Engineer: A tryptophan stands out among the acidic side chains on one face of our target, an acyl carrier protein from Desulfuromonadales.

The target reads: MTTHSFAKDIDETTENHQRITKRFVQILNEQWGIDKEKVSGESYFLRDFGADSLDVIELVMALEEDFDIEIYDAEWEKITTVNSVIELIIDKEDRRYYRLY

The starting minibinder reads: STAFEAAVNAEVEGLKARVESGEVDDMGALAIASRIPLPDDVLEELRREAGDSSADADRKFRRSFRRRIRRKMLPYFRELQRAQQ

Structure prediction before any mutation:
Amino acid sequence: MTTHSFAKDIDETTENHQRITKRFVQILNEQWGIDKEKVSGESYFLRDFGADSLDVIELVMALEEDFDIEIYDAEWEKITTVNSVIELIIDKEDRRYYRLY
Amino acid sequence: STAFEAAVNAEVEGLKARVESGEVDDMGALAIASRIPLPDDVLEELRREAGDSSADADRKFRRSFRRRIRRKMLPYFRELQRAQQ
């Protein structure tokens, strides 16, 4: 049995990463029916989940609504793997925070 | 708001015409839709109806406009995909 006690000693940035990852994986399950056990950070939406270009735009819209962010068309090329989306959402949430201050 | 829906429908019809003419493809039209500004007169009407002219309300109105356009365009593009088989 694997213990994850040191995962609870992570800083606020790592907690945000885990929160975003968990929610994003849930969105993939809700939108595309992807088993959470079959999702990895290196998963490609087109190659591994069979998504087409319109599916990616539908995913973009779901992410914008759920995370209350805007993903511009210049950023759509970053919507390729699970990890690339997590990093994009982290960056968008960080920029929203700094814009307010 | 009637003005909001009219503005959405006008943008959707304009984008469909540009796709049908070959000026842009489906992804190009969706990219344009993601950048379309909410007309000022419609924004003013939305502010008045909501009783809210804050910057946060403005951002939400503009985002809703762009999202509504894309939501109407996506089923149209799915139908075009099917028709091309």

How do they meet?

Analyst: Every structure and binding outcome here is a computer prediction, with nothing measured. That tryptophan is target W76. The binder's second helix, including positions 27 to 35, lies against it and nearby D73. Its fourth helix, including positions 59 to 78, covers the target's hydrophobic L54, I57 and M61 and pairs arginines with surrounding acids. The parent is always the best design so far.

Engineer: How would binding shift with M27I+R78A?

Analyst: It would likely weaken sharply, and the mutant has no reliable placement. In the parent, M27 touches target S53, I57 and W76, while R78 forms salt bridges with target D52, D55 and E58. Alanine cannot replace those charge pairs, though the branched isoleucine may also fit poorly.

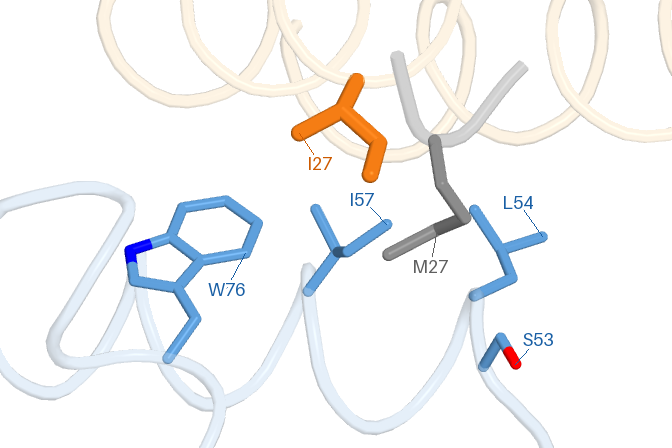
M27I beside target S53, L54, I57 and W76, with the old side chain gray, the new one orange and target residues blue. Each close-up shows one of several predicted models, with close polar atoms joined by dashes; the text goes by what most predictions agree on, which may be fewer bonds.

Engineer: Would R35Y+L74F compromise the binder's hold?

Analyst: Yes, probably severely, with no convincing complex predicted. Tyrosine removes the charge that pairs R35 with target D73. Phenylalanine may also crowd the spot where L74 rests against target I57 and E58.

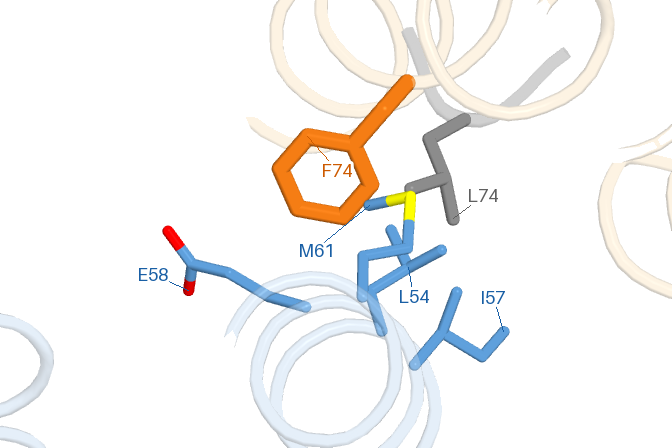
L74F with target L54, I57, E58 and M61.

Engineer: Is R35L alone a gain, a loss or neutral?

Analyst: A large predicted loss, again without a dependable pose. Leucine offers a hydrophobic surface but no salt bridge to target D73. This single change suggests that the charge or reach of R35 matters.

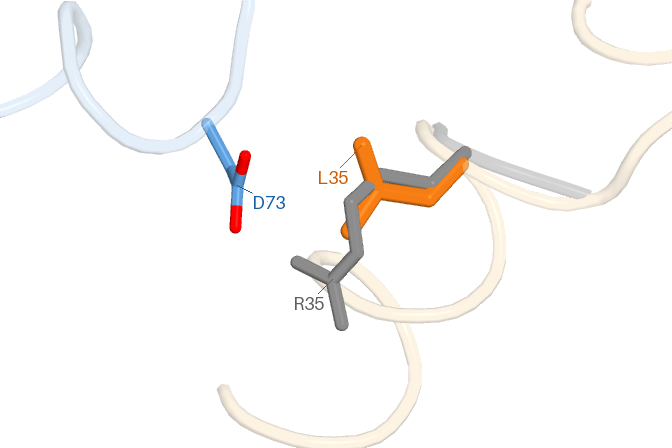
R35L near target D73, with the mutant overlaid on the parent's pose.

Engineer: Weaker or stronger with S34M+R67A?

Analyst: Much weaker in the prediction, and the docking is uncertain. The small S34 sits against target W76, where methionine may lack room. Alanine also removes the long side chain that R67 lays against target E64. Either could be responsible.

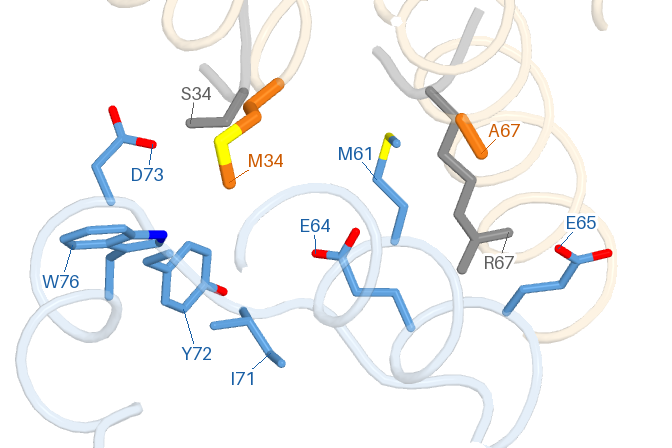
S34M+R67A with target M61, E64, E65, D73 and W76.

Engineer: What would A31Y+R59I+R67Y+F77Y do to binding?

Analyst: It would probably fall steeply, with no trustworthy pose to inspect. Isoleucine removes a possible repulsion between R59 and target R99. But tyrosines add bulk where A31 meets target D73 and W76, remove R67's charge beside target E64, and put a hydroxyl on F77 near target L54. Their effects cannot be separated.

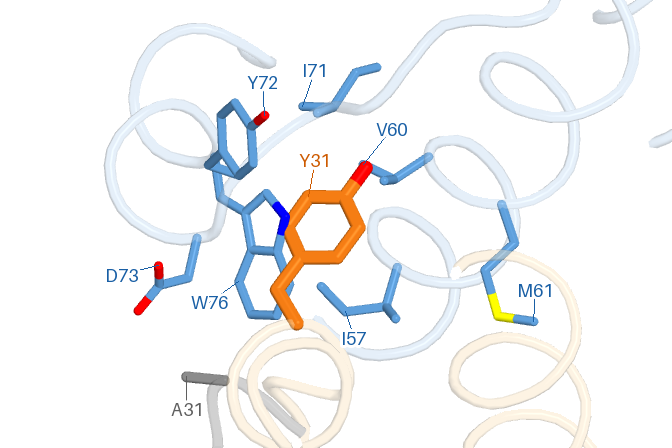
A31Y among target I57, M61, D73 and W76, with the mutant overlaid on the parent's pose.

Engineer: Would S34D+F77L loosen the hold?

Analyst: Very likely, and by a lot; the binder finds no clear position. Aspartate brings negative charge beside target W76, close to acidic D73, which could repel it. Leucine shrinks the side chain covering target L54, with an unknown share in the result.

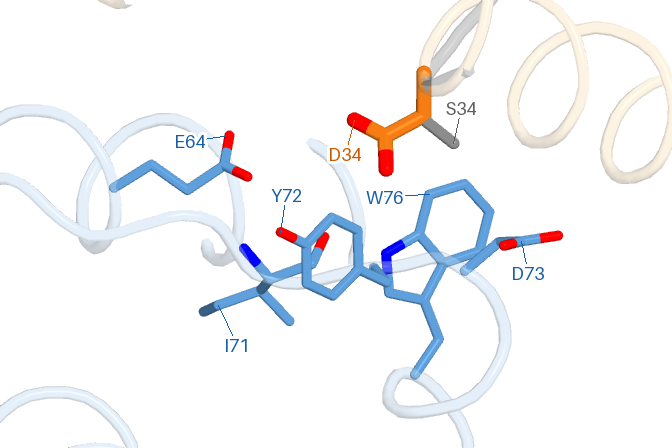
S34D near target E64, D73 and W76, with the mutant overlaid on the parent's pose.

Engineer: How would you label R35K+R70Y?

Analyst: A heavy loss, as modelled. K35 only grazes target D73, where arginine makes a salt bridge. Y70 keeps contact with target M61 and adds I57, but gives up the bridge to E64. Elsewhere, binder R66 loses its pairing with target E70, and M27 and A31 lose hydrophobic contacts, suggesting a wider disturbance.

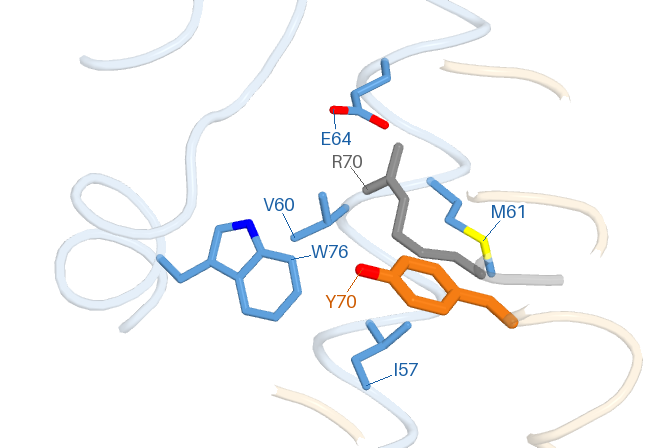
R70Y with target I57, V60, M61, E64 and W76.

Engineer: Is the binder weaker or stronger with R67P+R71K?

Analyst: It is predicted to be far weaker, with no settled pose. Proline replaces the arginine beside target E64 and probably distorts the fourth helix. Lysine keeps the charge of R71 but may not reproduce its contact with target M61 and bridge to E65.

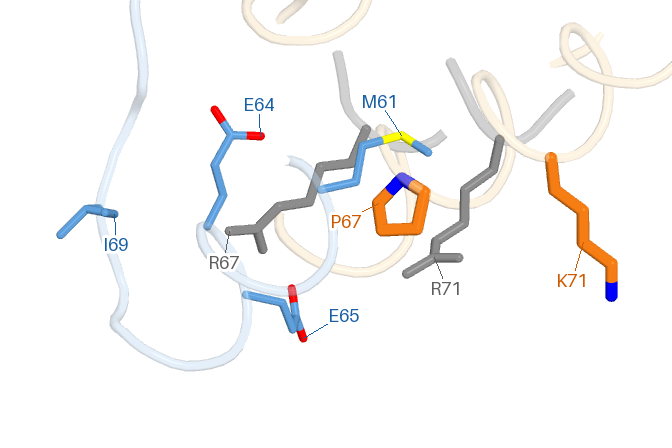
R67P+R71K with target M61, E64, E65 and I69.

Engineer: How would binding respond to A31R+R66K+L74V+F77L?

Analyst: It would probably strengthen, and this mutant becomes the parent. R31 stays against target W76 while adding a salt bridge to D73 and a hydrogen bond to its backbone. K66 retains the bridge to target E70, V74 trades target I57 for M61 while keeping E58, and L77 still covers target L54. Binder R67 also gains a bridge to target E64. Arginine's long stem and charged tip suit an aromatic ring beside an acid, but no change can be credited alone.

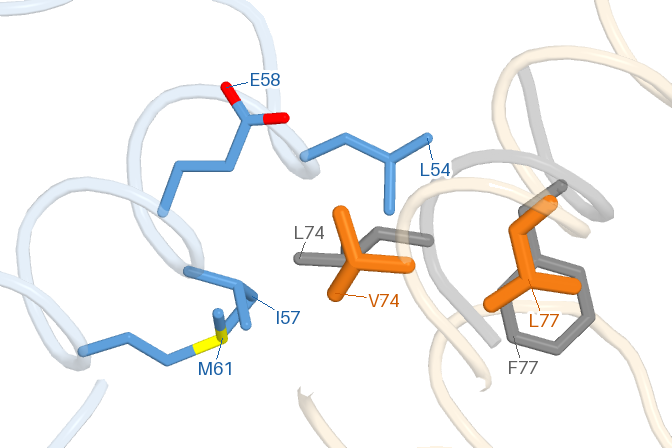
L74V+F77L with target L54, I57, E58 and M61.

Engineer: Would R63A+R70L compromise the hold?

Analyst: Unlikely; it would probably tighten, so both changes carry forward. A63 gives up a bridge to target D68. L70 gives up one to target E64, but nestles against hydrophobic I57 and M61. Binder K66 now pairs with E64 and hydrogen bonds to the backbone of target I71. Plausibly, leucine suits the greasy patch while lysine takes over the acid.

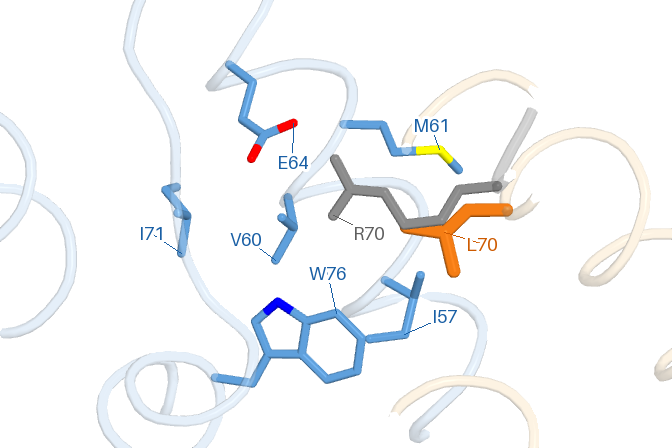
R70L with target I57, V60, M61, E64 and W76.

Engineer: Gain, loss or neutral for K60R?

Analyst: Predicted neutral, so the parent stays. K60 only brushes target D68, and arginine makes no lasting contact, so this position seems peripheral. Binder R67 loses its bridge to target E65 without evident cost.

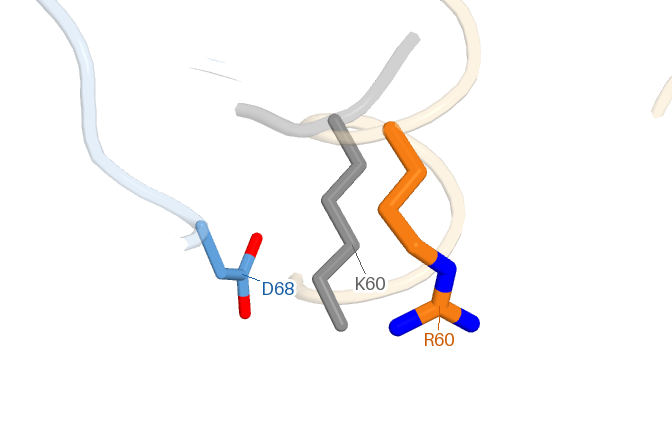
K60R near target D68.

Engineer: Weaker or stronger with L30I+R35K+K60R+R67N?

Analyst: Weaker, the prediction says. I30 adds target L54 and I57 to its W76 contact, R60 bridges to target D68, and K35 keeps the D73 bridge, though with less packing. However, N67 retains only target M61, losing arginine's bridges to E64 and E65. That may outweigh the additions, but the changes are not isolated.

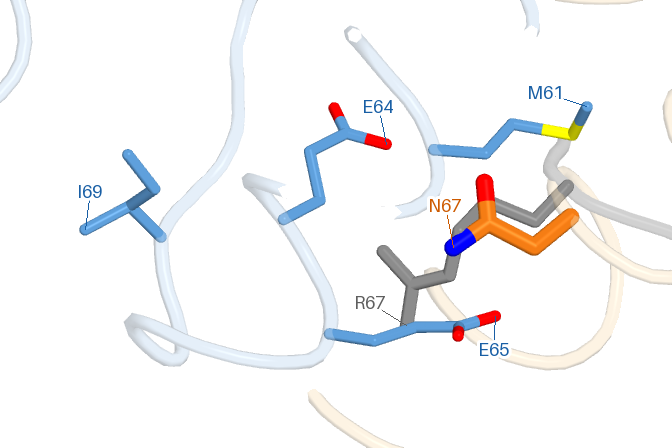
R67N with target M61, E64, E65 and I69.

Engineer: How would binding shift with M27L?

Analyst: It would probably not shift, and the parent keeps methionine. Leucine lets go of target S53 and I57 but still touches W76, which suggests that those other contacts are dispensable here.

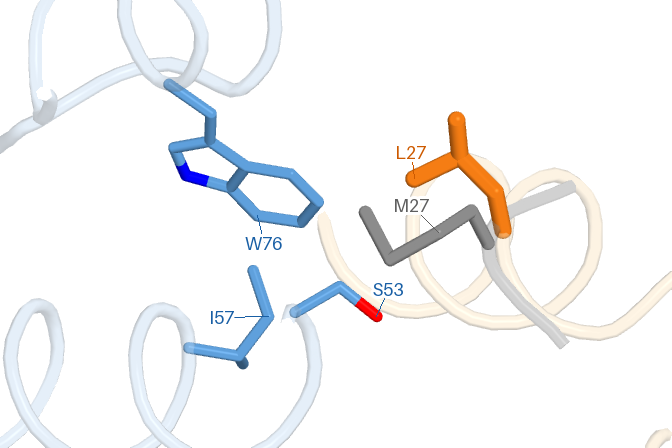
M27L with target S53, I57 and W76.

Engineer: Would R31I+S34R undermine the hold?

Analyst: Yes, probably badly. I31 loses all of arginine's contacts with target D73 and W76. R34 bridges to D73 and touches W76, but binder M27 and L30 both come off that tryptophan. Moving the arginine a turn along the helix apparently does not preserve the fit.

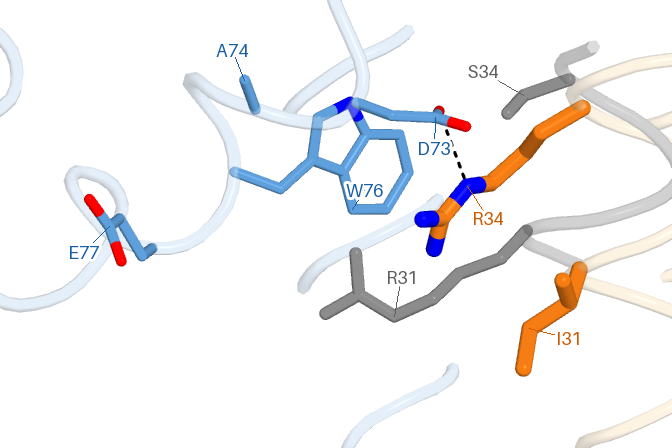
R31I+S34R with target D73, A74, W76 and E77.

Engineer: What label goes on R31A+S53D+K66R+R71K?

Analyst: A major predicted loss, with no credible pose. Alanine strips away R31's bonds to target D73. The binder's own S53 lies in a loop without steady target contact. The other changes keep their charge but could disturb K66's pairing with target E64 and R71's with E65. Losing R31 is a plausible cause, though unproven.

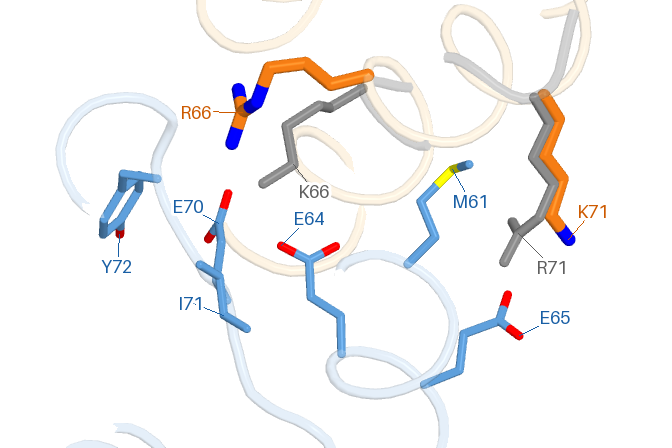
K66R+R71K near target M61, E64, E65 and I71, with the mutant overlaid on the parent's pose.

Engineer: Weaker or stronger with S34K+L77F?

Analyst: Expected to be much weaker. K34 adds a bridge to target D73 and touches W76, and F77 covers target L54 as leucine does. Yet binder M27 and L30 again lose W76. Since this also happens in the mutant carrying R34, a long side chain here may push its neighbors off the ring.

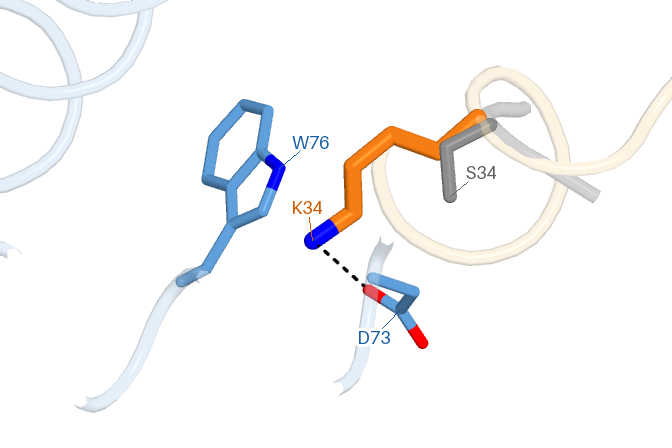
S34K with target D73 and W76.

Engineer: What happens to binding with L70I?

Analyst: Probably little, so leucine stays. Isoleucine keeps target M61 and exchanges I57 for W76, while binder L30 picks up I57. Binder K66 loses its backbone hydrogen bond to target I71, but the hydrophobic patch remains covered.

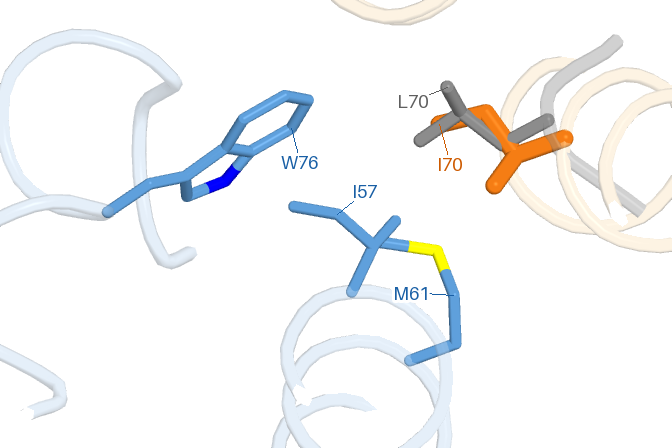
L70I with target I57, M61 and W76.

Engineer: Would L70M compromise the hold?

Analyst: Unlikely; it probably stays the same, as does the parent. Methionine likewise lies against target M61 and W76, with binder L30 taking up I57. The patch seems to accept several medium-sized nonpolar shapes.

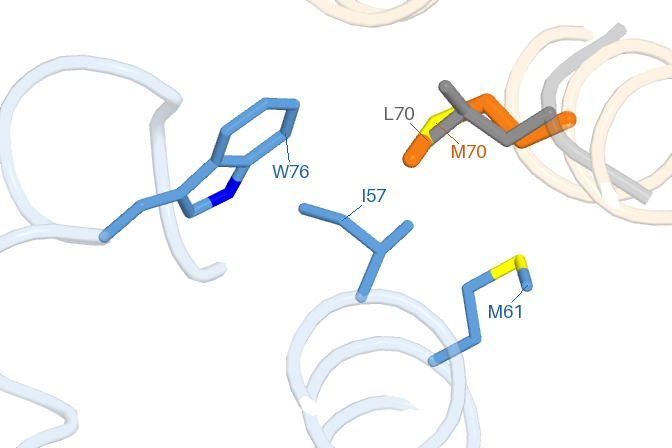
L70M with target I57, M61 and W76.

Engineer: Gain, loss or neutral for P75A?

Analyst: A predicted gain, and it is kept. Neither residue makes steady contact with the target, and binder M27 merely loses target S53, so the contacts do not explain it. Alanine restores a backbone hydrogen bond donor within the fourth helix and may steady the stretch carrying V74, L77 and R78.

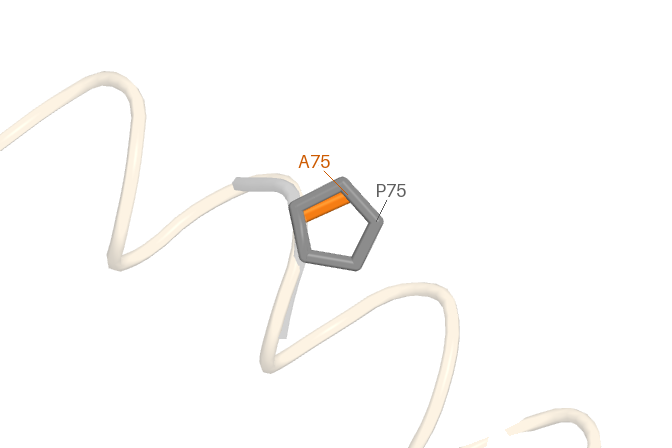
P75A, with no target residue close enough to be drawn.

Engineer: Which design comes out best overall?

Analyst: The one carrying A31R+R63A+R66K+R70L+L74V+P75A+F77L. Its interface is confidently modelled, and it is predicted to bind far better than the start.

Its sequence is: STAFEAAVNAEVEGLKARVESGEVDDMGALRIASRIPLPDDVLEELRREAGDSSADADRKFRASFKRRILRKMVAYLRELQRAQQ

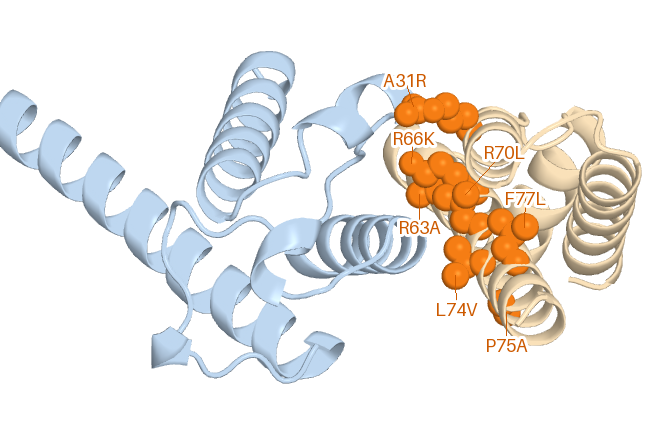
The whole final complex, with the target pale blue, the binder pale orange and side chains that differ from the start as orange spheres.

Engineer: So what does this target want from a binder?

Analyst: The predictions favor a nonpolar center bordered by positive charge. Binder M27 and L30 cover target W76, with leucine also acceptable at 27. Position 70 takes leucine, isoleucine or methionine against target M61. V74 meets target I57 and E58, and L77 covers target L54.

Around that center, they favor arginines at binder 31 and 35 for target D73, K66 and R67 for target E64, R67 and R71 for target E65, and R78 for target D52, D55 and E58. Binder R59 also pairs with target D68. Behind the interface, alanine is preferred to proline at 75.

They argue against removing R35, enlarging or charging S34, putting proline in the fourth helix, and assuming that lysine can stand in for arginine. Apart from R35L and P75A, those warnings rest on combined changes. Extra salt bridges are not enough in themselves: the mutants that gain one at 34 while uncovering target W76 are predicted to bind much worse.